Researcher: The target is a ligand-binding SRPBCC domain-containing protein from Paenibacillus: MIIVMKSELPISPDVLWNQLKSPAAFQLVASPLLGFKPLGRDRLPEQWSTRAYQLRMYLFKLVPLGTHTISFLAIDDRNKVLSTDESGTIIRTWRHTMSVQAASSGRTAVFQDELHFRNGLLTWPTYIGVYLFFVFRHARMRQLIRSGRLDGLSVH

The starting design is a 63-residue minibinder: VNEDRLTPGERALLDALADIARDLVSAMPDGDITIYVEIRQLDADGNQVVVYAPDIPADRRRQ

Predicted starting complex, target first:
């Protein structure tokens, strides 16, 4: 099963792309619904690299939900495409592709999440959780952009 | 969109999920966003087939 979600965001494609490469932006966008902290004492970098990152996941920053591992497979600056394999206590293995394209005006960005779940392994409770989180993520991105709360994203 | 690939139970769940998603977006401050969603399956040849495609409009439907 594949889920594709896209929306148009009031931010330039280049600025959005830089924020997608930011662990700090990842954590801010997920909050307050989900909290993510590095597992162990390693700090997250200023930008993602093509490595695996192990995170502890929290519901509403309070309830531990176990671990979540994000393995960045490709960071394609030319096409603004970022590909990962993700797995964890709540979500079994799935592929995530996110992309940024310029809208027709060139001033705004089309943001797309594409989620590939393994056939026959997806449970409906897990699917519902992922679906709702990614809906939240698109709405949260717009909210943060409009409020100017994403550091470095409000560059006009 | 080929919704024939969905069982009646699967369709009902996806309809309910789309309604929950619309409520979620409507409850968020500055949540006037439209999210285009597609649910796809692989056919026998490995091609992607869109089986469900709700719109998640934030405020155009006055909710």
């Amino acid at each position: 099963m594949i889920i594709v979600m896209k929306s148009e965001l009031p931010i330039s494609p280049d600025v959005l792309w830089n924020q997608l490469k930011s662990p700090a932006a990842f954590q801010l966008v997920a909050s307050p619904l989900l909290g993510f902290k590095p597992l162990g004492r390693d700090r997250l970098p200023e930008q993602w690299s093509t490595r695996a990152y192990q995170l502890r996941m929290y519901l509403f920053k309070l309830v531990p939900l176990g671990t979540h591992t994000i393995s960045f497979l490709a960071i394609d600056d030319r096409n603004k495409v970022l590909s990962t394999d993700e797995s964890g206590t709540i979500i079994r293995t799935w592929r995530h592709t996110m992309s940024v394209q310029a809208a027709s005006s060139g001033r705004t960005a089309v943001f797309q999440d594409e989620l590939h779940f393994r056939n026959g392994l997806l449970t409906w409770p897990t699917y519902i959780g992922v679906y709702l989180f990614f809906v939240f993520r698109h709405a949260r991105m717009r909210q943060l952009i409009r409020s100017g709360r994403l550091d470095g994203l409000s560059v006009h | 969109v080929n919704e024939d690939r969905l069982t009646p139970g699967e369709r009902a769940l996806l309809d309910a999920l789309a309604d929950i998603a619309r409520d979620l977006v409507s409850a968020m401050p500055d949540g006037d966003i439209t999210i285009y969603v597609e649910i796809r399956q692989l056919d026998a040849d490995g091609n992607q087939v869109v089986v469900y495609a709700p719109d998640i409009p934030a405020d155009r439907r006055r909710q």

How does it sit?

Modeller: The structures and changes in binding here are all predictions, not measurements. The binder's helix lays Leu17, Ile20, Ala21 and Leu24 against a hydrophobic target surface around Tyr131, Leu132, Val135 and Phe136. Its following loop reaches the target's Arg142 and Arg146, and its first strand pairs with the target's Ile2, Val4 and Lys6. Substitutions are always in the binder, and the residues they contact are the target's. The best design so far is the reference.

Researcher: What comes of glutamine in place of helix residue Glu10, and aspartates in place of Met28 and Ile33 in the loop?

Modeller: Glu10 touches Trp124, Met28 covers Phe136, Ala139 and Arg140, and Ile33 meets Ser7, Ala139 and Arg142. Predicted affinity is lower. Gln10 keeps its contact and Asp33 bridges to Arg142 and Arg146, but Asp28 holds nothing. The new salt bridges probably cannot repay the lost hydrophobic packing.

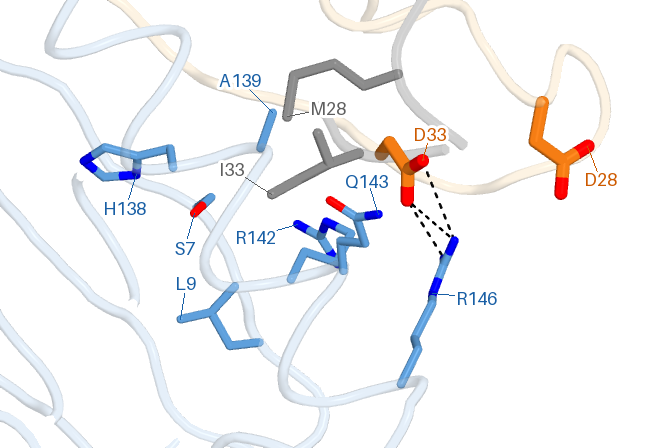
Aspartates in place of Met28 and Ile33 near Ala139 and Arg142, with old side chains gray, new ones orange and target residues blue. The close-ups each come from a single predicted structure, whose polar contacts are dashed; the description keeps to bonds found in a majority of the models.

Researcher: And asparagine in place of Asp30, glutamate in place of Gly31 and valine in place of Pro54?

Modeller: In the loop, Asp30 grazes Arg142, Gln143 and Arg146, and Gly31 has no partner; second-strand Pro54 brushes Tyr131. The modelled interaction gets stronger, making this the reference. Glu31 packs on Gln143 and hydrogen-bonds to its backbone, while the other two touch little. That bond may help, but no substitution is isolated.

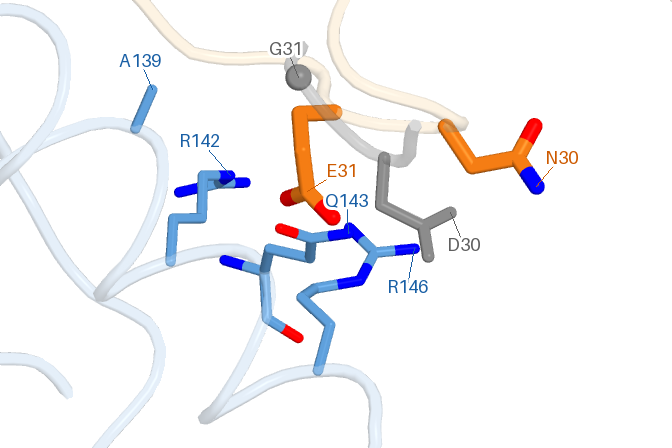
Asparagine in place of Asp30 and glutamate in place of Gly31, near Arg142 and Gln143.

Researcher: In the strands, what about asparagine in place of Ile35 and tryptophan in place of Ile56?

Modeller: Ile35 rests on Val135 and His138, while Ile56 skims Tyr131 and Val135. This trial ranks far lower. Asn35 loses both contacts, and Trp56 only grazes Tyr131. A polar amide likely suits the hydrophobic spot at Val135 poorly.

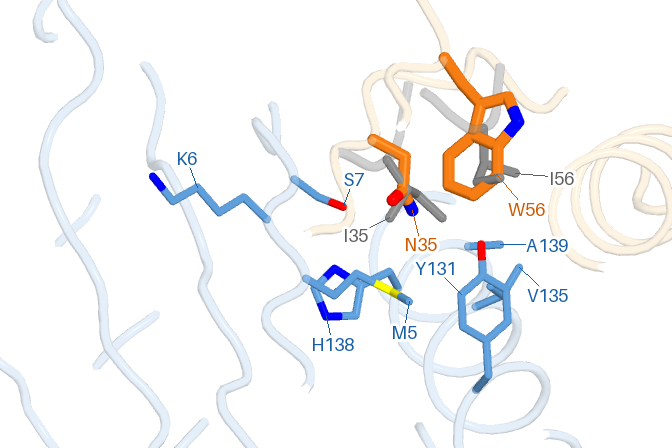
Asparagine in place of Ile35 and tryptophan in place of Ile56, near Tyr131, Val135 and His138.

Researcher: Suppose we take methionine in place of Leu17, phenylalanine in place of Ala21 and glutamate in place of Asp32?

Modeller: Leu17 packs against Ile128, Tyr131 and Leu132, Ala21 against Val135, and Asp32 makes a backbone hydrogen bond to Arg142. Predicted affinity is much lower. Phe21 adds Tyr131 and Leu132, but binder positions 17, 20 and 24 lose Leu132 or Phe136, and Glu32 loses the bond. The ring may wedge the helices apart.

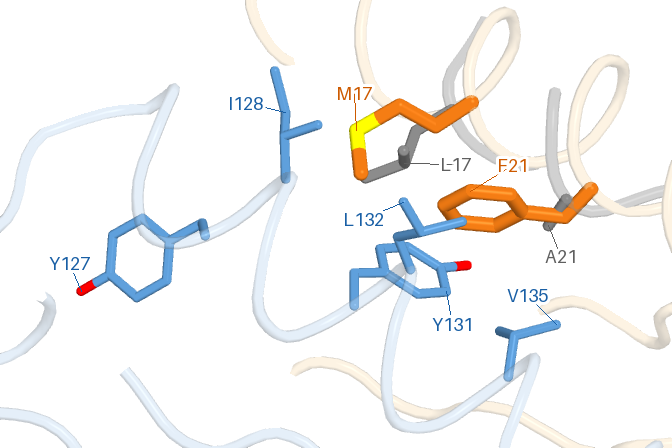
Methionine in place of Leu17 and phenylalanine in place of Ala21, near Tyr131, Leu132 and Val135.

Researcher: What about valine in place of Ala21, arginine in place of Leu24 and leucine in place of Ile35?

Modeller: The old residues cover Val135, Phe136 and His138. The change is predicted to impair binding. Val21 adds Tyr131 and Leu35 adds Met5, but Arg24 finds no partner, and the binder loses its packing on Leu132 and Phe136. Both bulk and charge could unsettle this hydrophobic face.

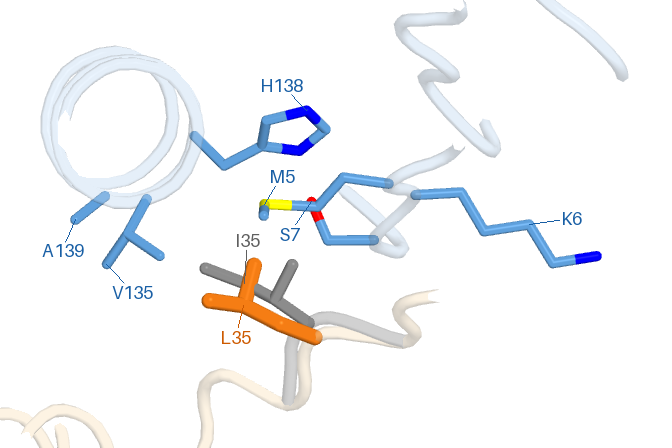
Leucine in place of Ile35, near Met5, Val135 and His138.

Researcher: And tyrosine in place of Ile35, with glutamate in place of Tyr36?

Modeller: Beside Ile35's contact with Val135 and His138, Tyr36 pairs with and packs on Lys6. The design scores far below the reference. Glu36 preserves both interactions, whereas Tyr35 leaves Val135 for Ser7 and Ala139, keeping His138. The ring is probably too large for isoleucine's place.

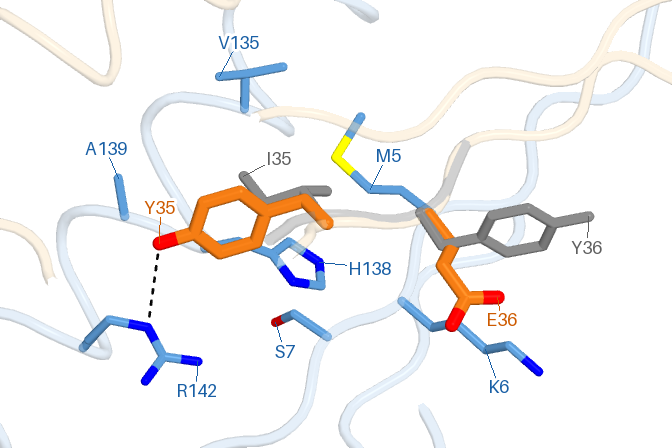
Tyrosine in place of Ile35 and glutamate in place of Tyr36, near Lys6, Val135 and His138.

Researcher: How about isoleucine in place of Glu31, valine in place of Thr34 and aspartate in place of Arg40?

Modeller: Glu31 holds Gln143, loop residue Thr34 brushes Lys6 and Ser7, and Arg40 pairs with Ile2 while covering Ile2 and Val4. The modelled interaction gets much weaker, and the pose shifts. Ile31 meets Ser7, His138 and Arg142, Val34 pairs with Lys6, and Asp40 turns to His116. Disturbed strand pairing is a plausible cause.

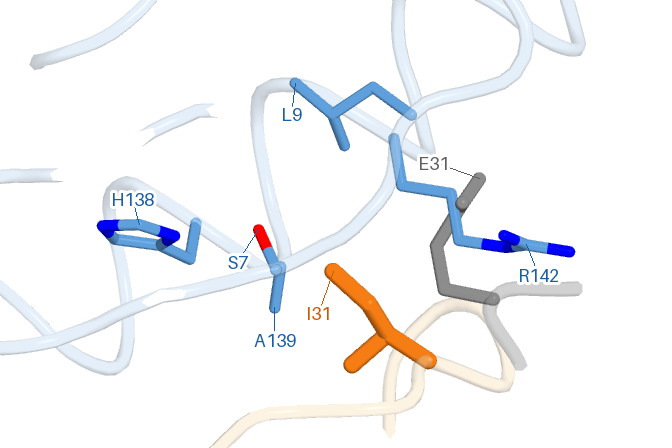
Isoleucine in place of Glu31 near Ser7, His138 and Arg142, with the old binder overlaid on the new pose.

Researcher: What of aspartates in place of Ser26 and Ile33, and glutamate in place of Gln48?

Modeller: Ser26, on the helix, has no partner; Ile33 meets Ser7, Ala139 and Arg142; second-strand Gln48 touches Ile2. This ranks lower. Asp26 stays free, Asp33 keeps only Arg142, with a salt bridge, and Glu48 lies near the like-charged Glu114. Lost packing or repulsion might contribute.

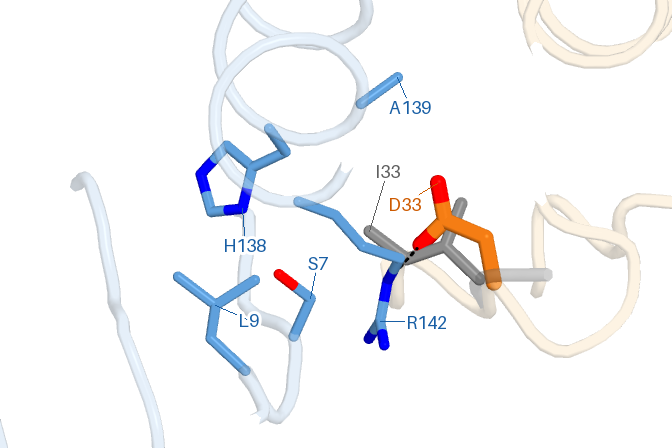
Aspartate in place of Ile33, near Ser7, Ala139 and Arg142.

Researcher: And phenylalanine in place of Leu17, with lysine in place of Glu38?

Modeller: Leu17 sits on Ile128, Tyr131 and Leu132, and Glu38 pairs with Val4. Predicted affinity is about the same, so the reference stays. Phe17 trades Leu132 for Trp124 and Tyr127, perhaps an even exchange. Lys38 keeps the pairing, which uses only backbone atoms.

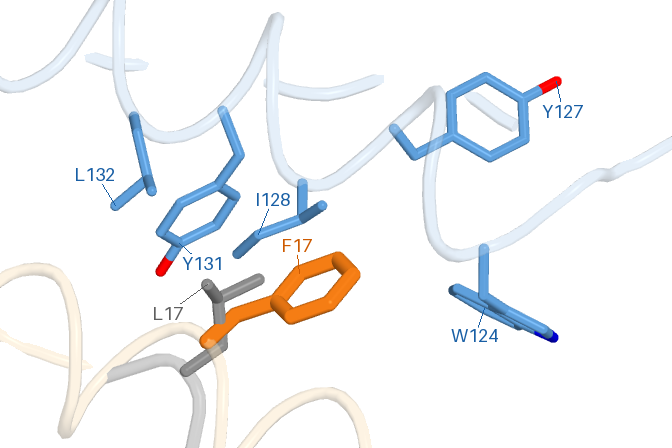
Phenylalanine in place of Leu17, near Trp124, Tyr127 and Tyr131.

Researcher: What follows from methionine in place of Ala21 and serine in place of Ile33?

Modeller: Ala21 faces Val135, and Ile33 spans Ser7, Ala139 and Arg142. The pair is predicted to impair binding. Ser33 retains only Arg142. Met21 adds Tyr131 and Leu132, but its helix neighbours lose Leu132 and Phe136, again suggesting crowding.

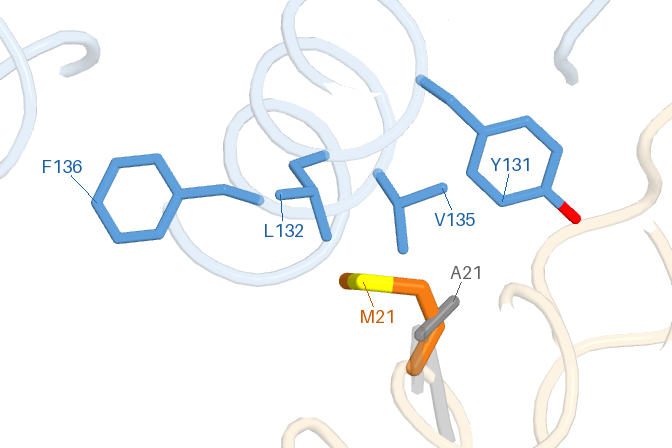
Methionine in place of Ala21, near Tyr131, Leu132 and Val135.

Researcher: Consider glutamine in place of Glu10, glycine in place of Glu31 and glutamate in place of Gln48.

Modeller: The originals touch Trp124, Gln143 and Ile2, respectively. The trial scores level with the reference, which stands. Gln10 and Glu48 keep their partners, and the binder's Asn30 takes over packing on Gln143. Apparently Glu31's hydrogen bond is dispensable, and a negative charge near Glu114 tolerable.

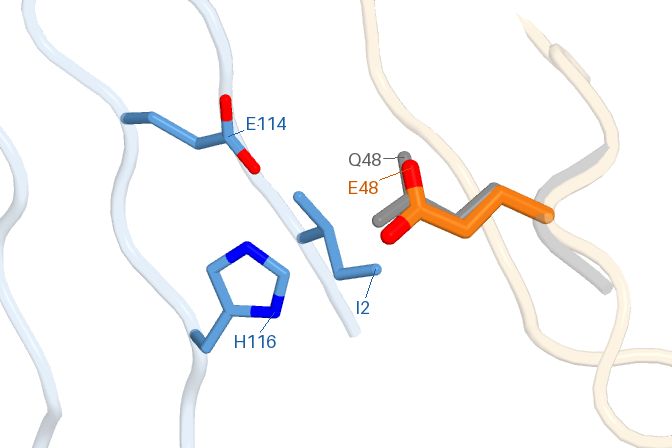
Glutamate in place of Gln48, near Ile2 and Glu114.

Researcher: And aspartate in place of Ile33, glutamate in place of Tyr36 and isoleucine in place of Val37?

Modeller: Ile33 touches Ser7, Ala139 and Arg142, Tyr36 lies on Lys6, and Val37 on Met5 and Tyr131. The modelled interaction is essentially unchanged, and nothing carries forward. Asp33 bridges to Arg142, Glu36 keeps only its backbone bond, and Ile37 retains valine's partners. Any cost at position 33 may be offset here.

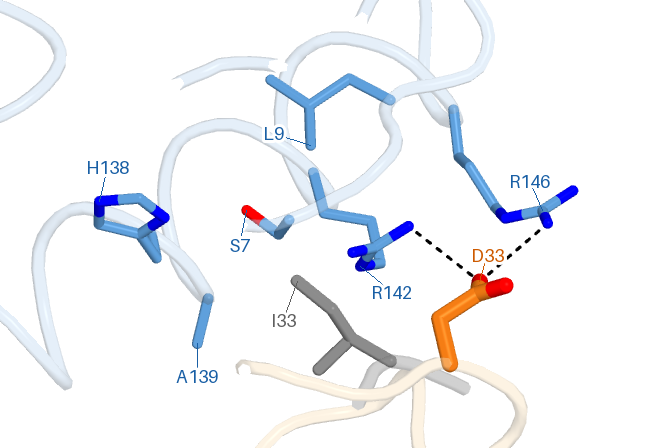
Aspartate in place of Ile33, near Ala139, Arg142 and Arg146.

Researcher: What about phenylalanine in place of Leu42, on the first strand, and asparagine in place of Ile56?

Modeller: Leu42 only skims Ile2, as Ile56 does Tyr131 and Val135. This ranks alongside the reference without replacing it. Phe42 packs on Ile2 and Asn56 grazes Tyr131. Both positions seem peripheral.

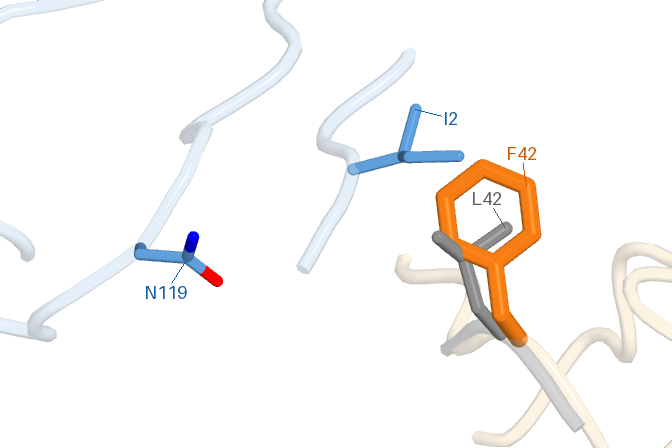
Phenylalanine in place of Leu42, near Ile2 and Asn119.

Researcher: On that strand, how do aspartate in place of Tyr36 and glutamate in place of Gln41 fare?

Modeller: Tyr36 pairs with and packs on Lys6, and Gln41 brushes Met1. Predicted affinity is higher, and both substitutions join the reference. Asp36 keeps both interactions, Glu41 has no steady partner, and the binder's Leu42 settles on Ile2. Negative charge beside Lys6 might help, but no salt bridge appears, and designs with glutamate there showed no predicted gain.

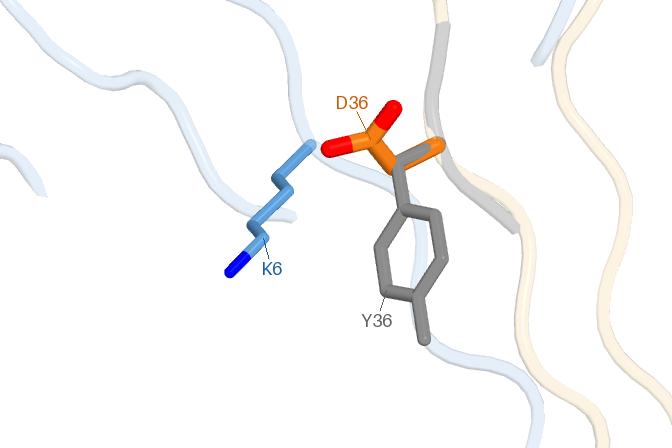
Aspartate in place of Tyr36, beside Lys6.

Researcher: And proline in place of Glu3, with valine in place of Ile39?

Modeller: Glu3 is in a loop without target contact, while strand residue Ile39 packs on Met1 and Ile3. The modelled interaction gets weaker. Pro3 stays free and Val39 loses the target's Ile3, so the shorter side chain may leave a gap.

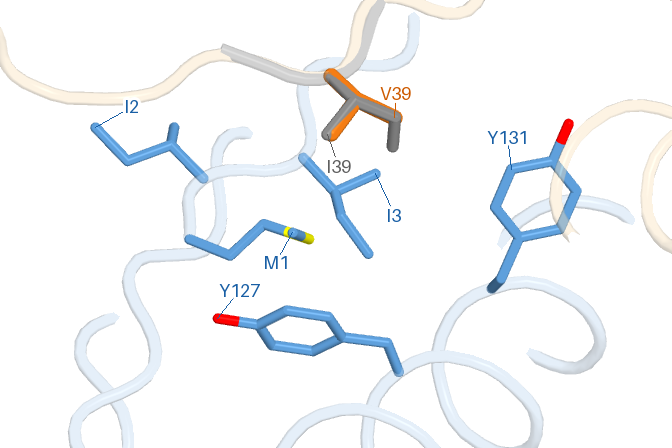
Valine in place of Ile39, near Met1 and Ile3.

Researcher: What of proline in place of Asp4, threonine in place of Ser26 and arginine in place of Asp55?

Modeller: These lie in a loop, the helix and the second strand, none steadily touching the target. The design scores below the reference. The replacements find no partners either, so contacts leave this unexplained.

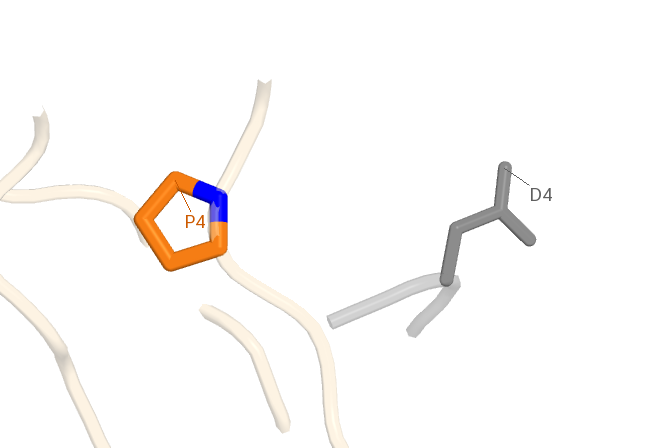
Proline in place of Asp4, with the old binder overlaid on the new pose and no target residue nearby.

Researcher: How about aspartates in place of Asn30 and Ile33, and leucine in place of Ile35?

Modeller: Asn30 is free, Ile33 spans Ser7, His138, Ala139 and Arg142, and Ile35 covers Val135 and His138. This ranks far lower. Asp30 bridges to Arg142 and Arg146 and Leu35 adds Met5 and Lys6, but Asp33 keeps only Arg142. Snug isoleucine packing may matter more than added charge pairs.

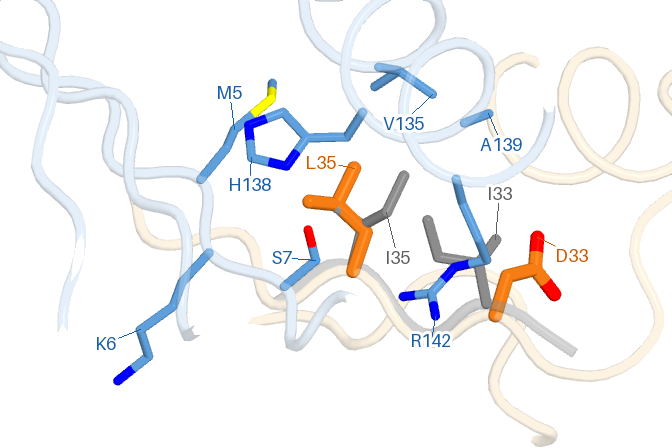
Aspartate in place of Ile33 and leucine in place of Ile35, near Val135, His138 and Arg142.

Researcher: And phenylalanine in place of Leu24, with aspartate in place of Ile33?

Modeller: Leu24 lies on Phe136, and Ile33 has those same partners. Predicted affinity is lower. Phe24 keeps Phe136, while Asp33 bridges to Arg142 but gives up Ser7, His138 and Ala139, possibly the costlier change.

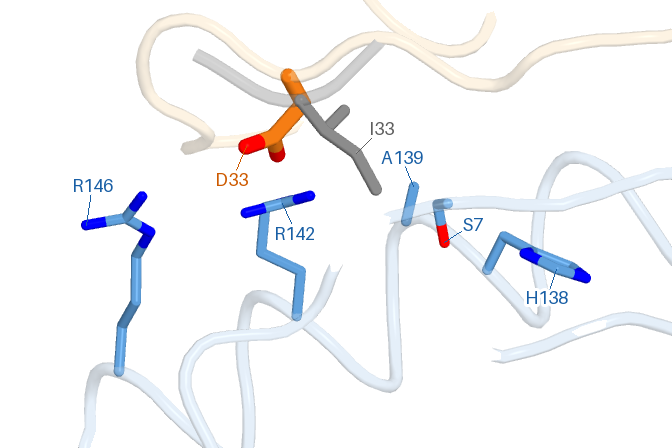
Aspartate in place of Ile33, near His138, Ala139 and Arg142.

Researcher: What about tryptophan in place of Arg40 and valine in place of Ile56?

Modeller: Arg40 pairs with Ile2 and covers Ile2 and Val4; Ile56 skims Tyr131 and Val135. This is predicted to impair binding severely. Trp40 keeps arginine's contacts, Val56 grazes Val135, and the binder's Leu42 slips off Ile2, which hardly explains so large a drop.

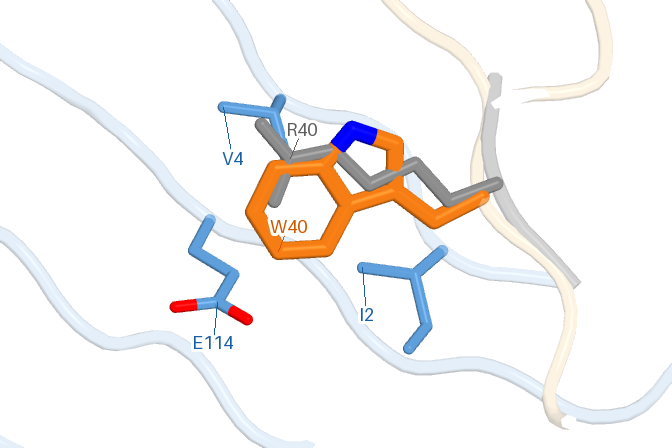
Tryptophan in place of Arg40, near Ile2, Val4 and Glu114.

Researcher: Which design comes out best?

Modeller: The one carrying Asn30, Glu31, Asp36, Glu41 and Val54, which ranks above the start and has a confidently predicted interface: VNEDRLTPGERALLDALADIARDLVSAMPNEDITIDVEIRELDADGNQVVVYAVDIPADRRRQ

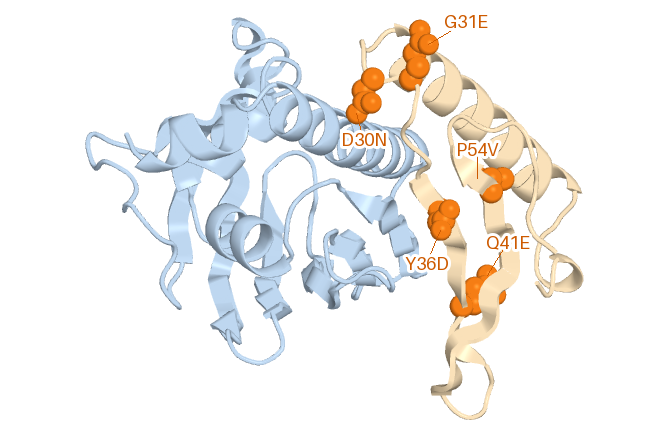
The final complex, with the target pale blue, the binder pale orange and side chains differing from the start as orange spheres.

Researcher: So what does this target want?

Modeller: The predictions favor a hydrophobic binder helix, with Leu17, Ile20, Leu24 and a small Ala21, followed by Met28, against the target's Ile128 to Arg140. They favor isoleucine at binder positions 33, 35 and 39, and backbone pairing through 36, 38 and 40, with aspartate suiting 36 and arginine kept at 40. Binder positions 10, 38, 42 and 48 look more forgiving. Substitutions came in groups, so each preference is an inference, but the predictions argue against enlarging Ala21, replacing Ile35 or Arg40, and trading hydrophobic packing for salt bridges to the target's Arg142 and Arg146.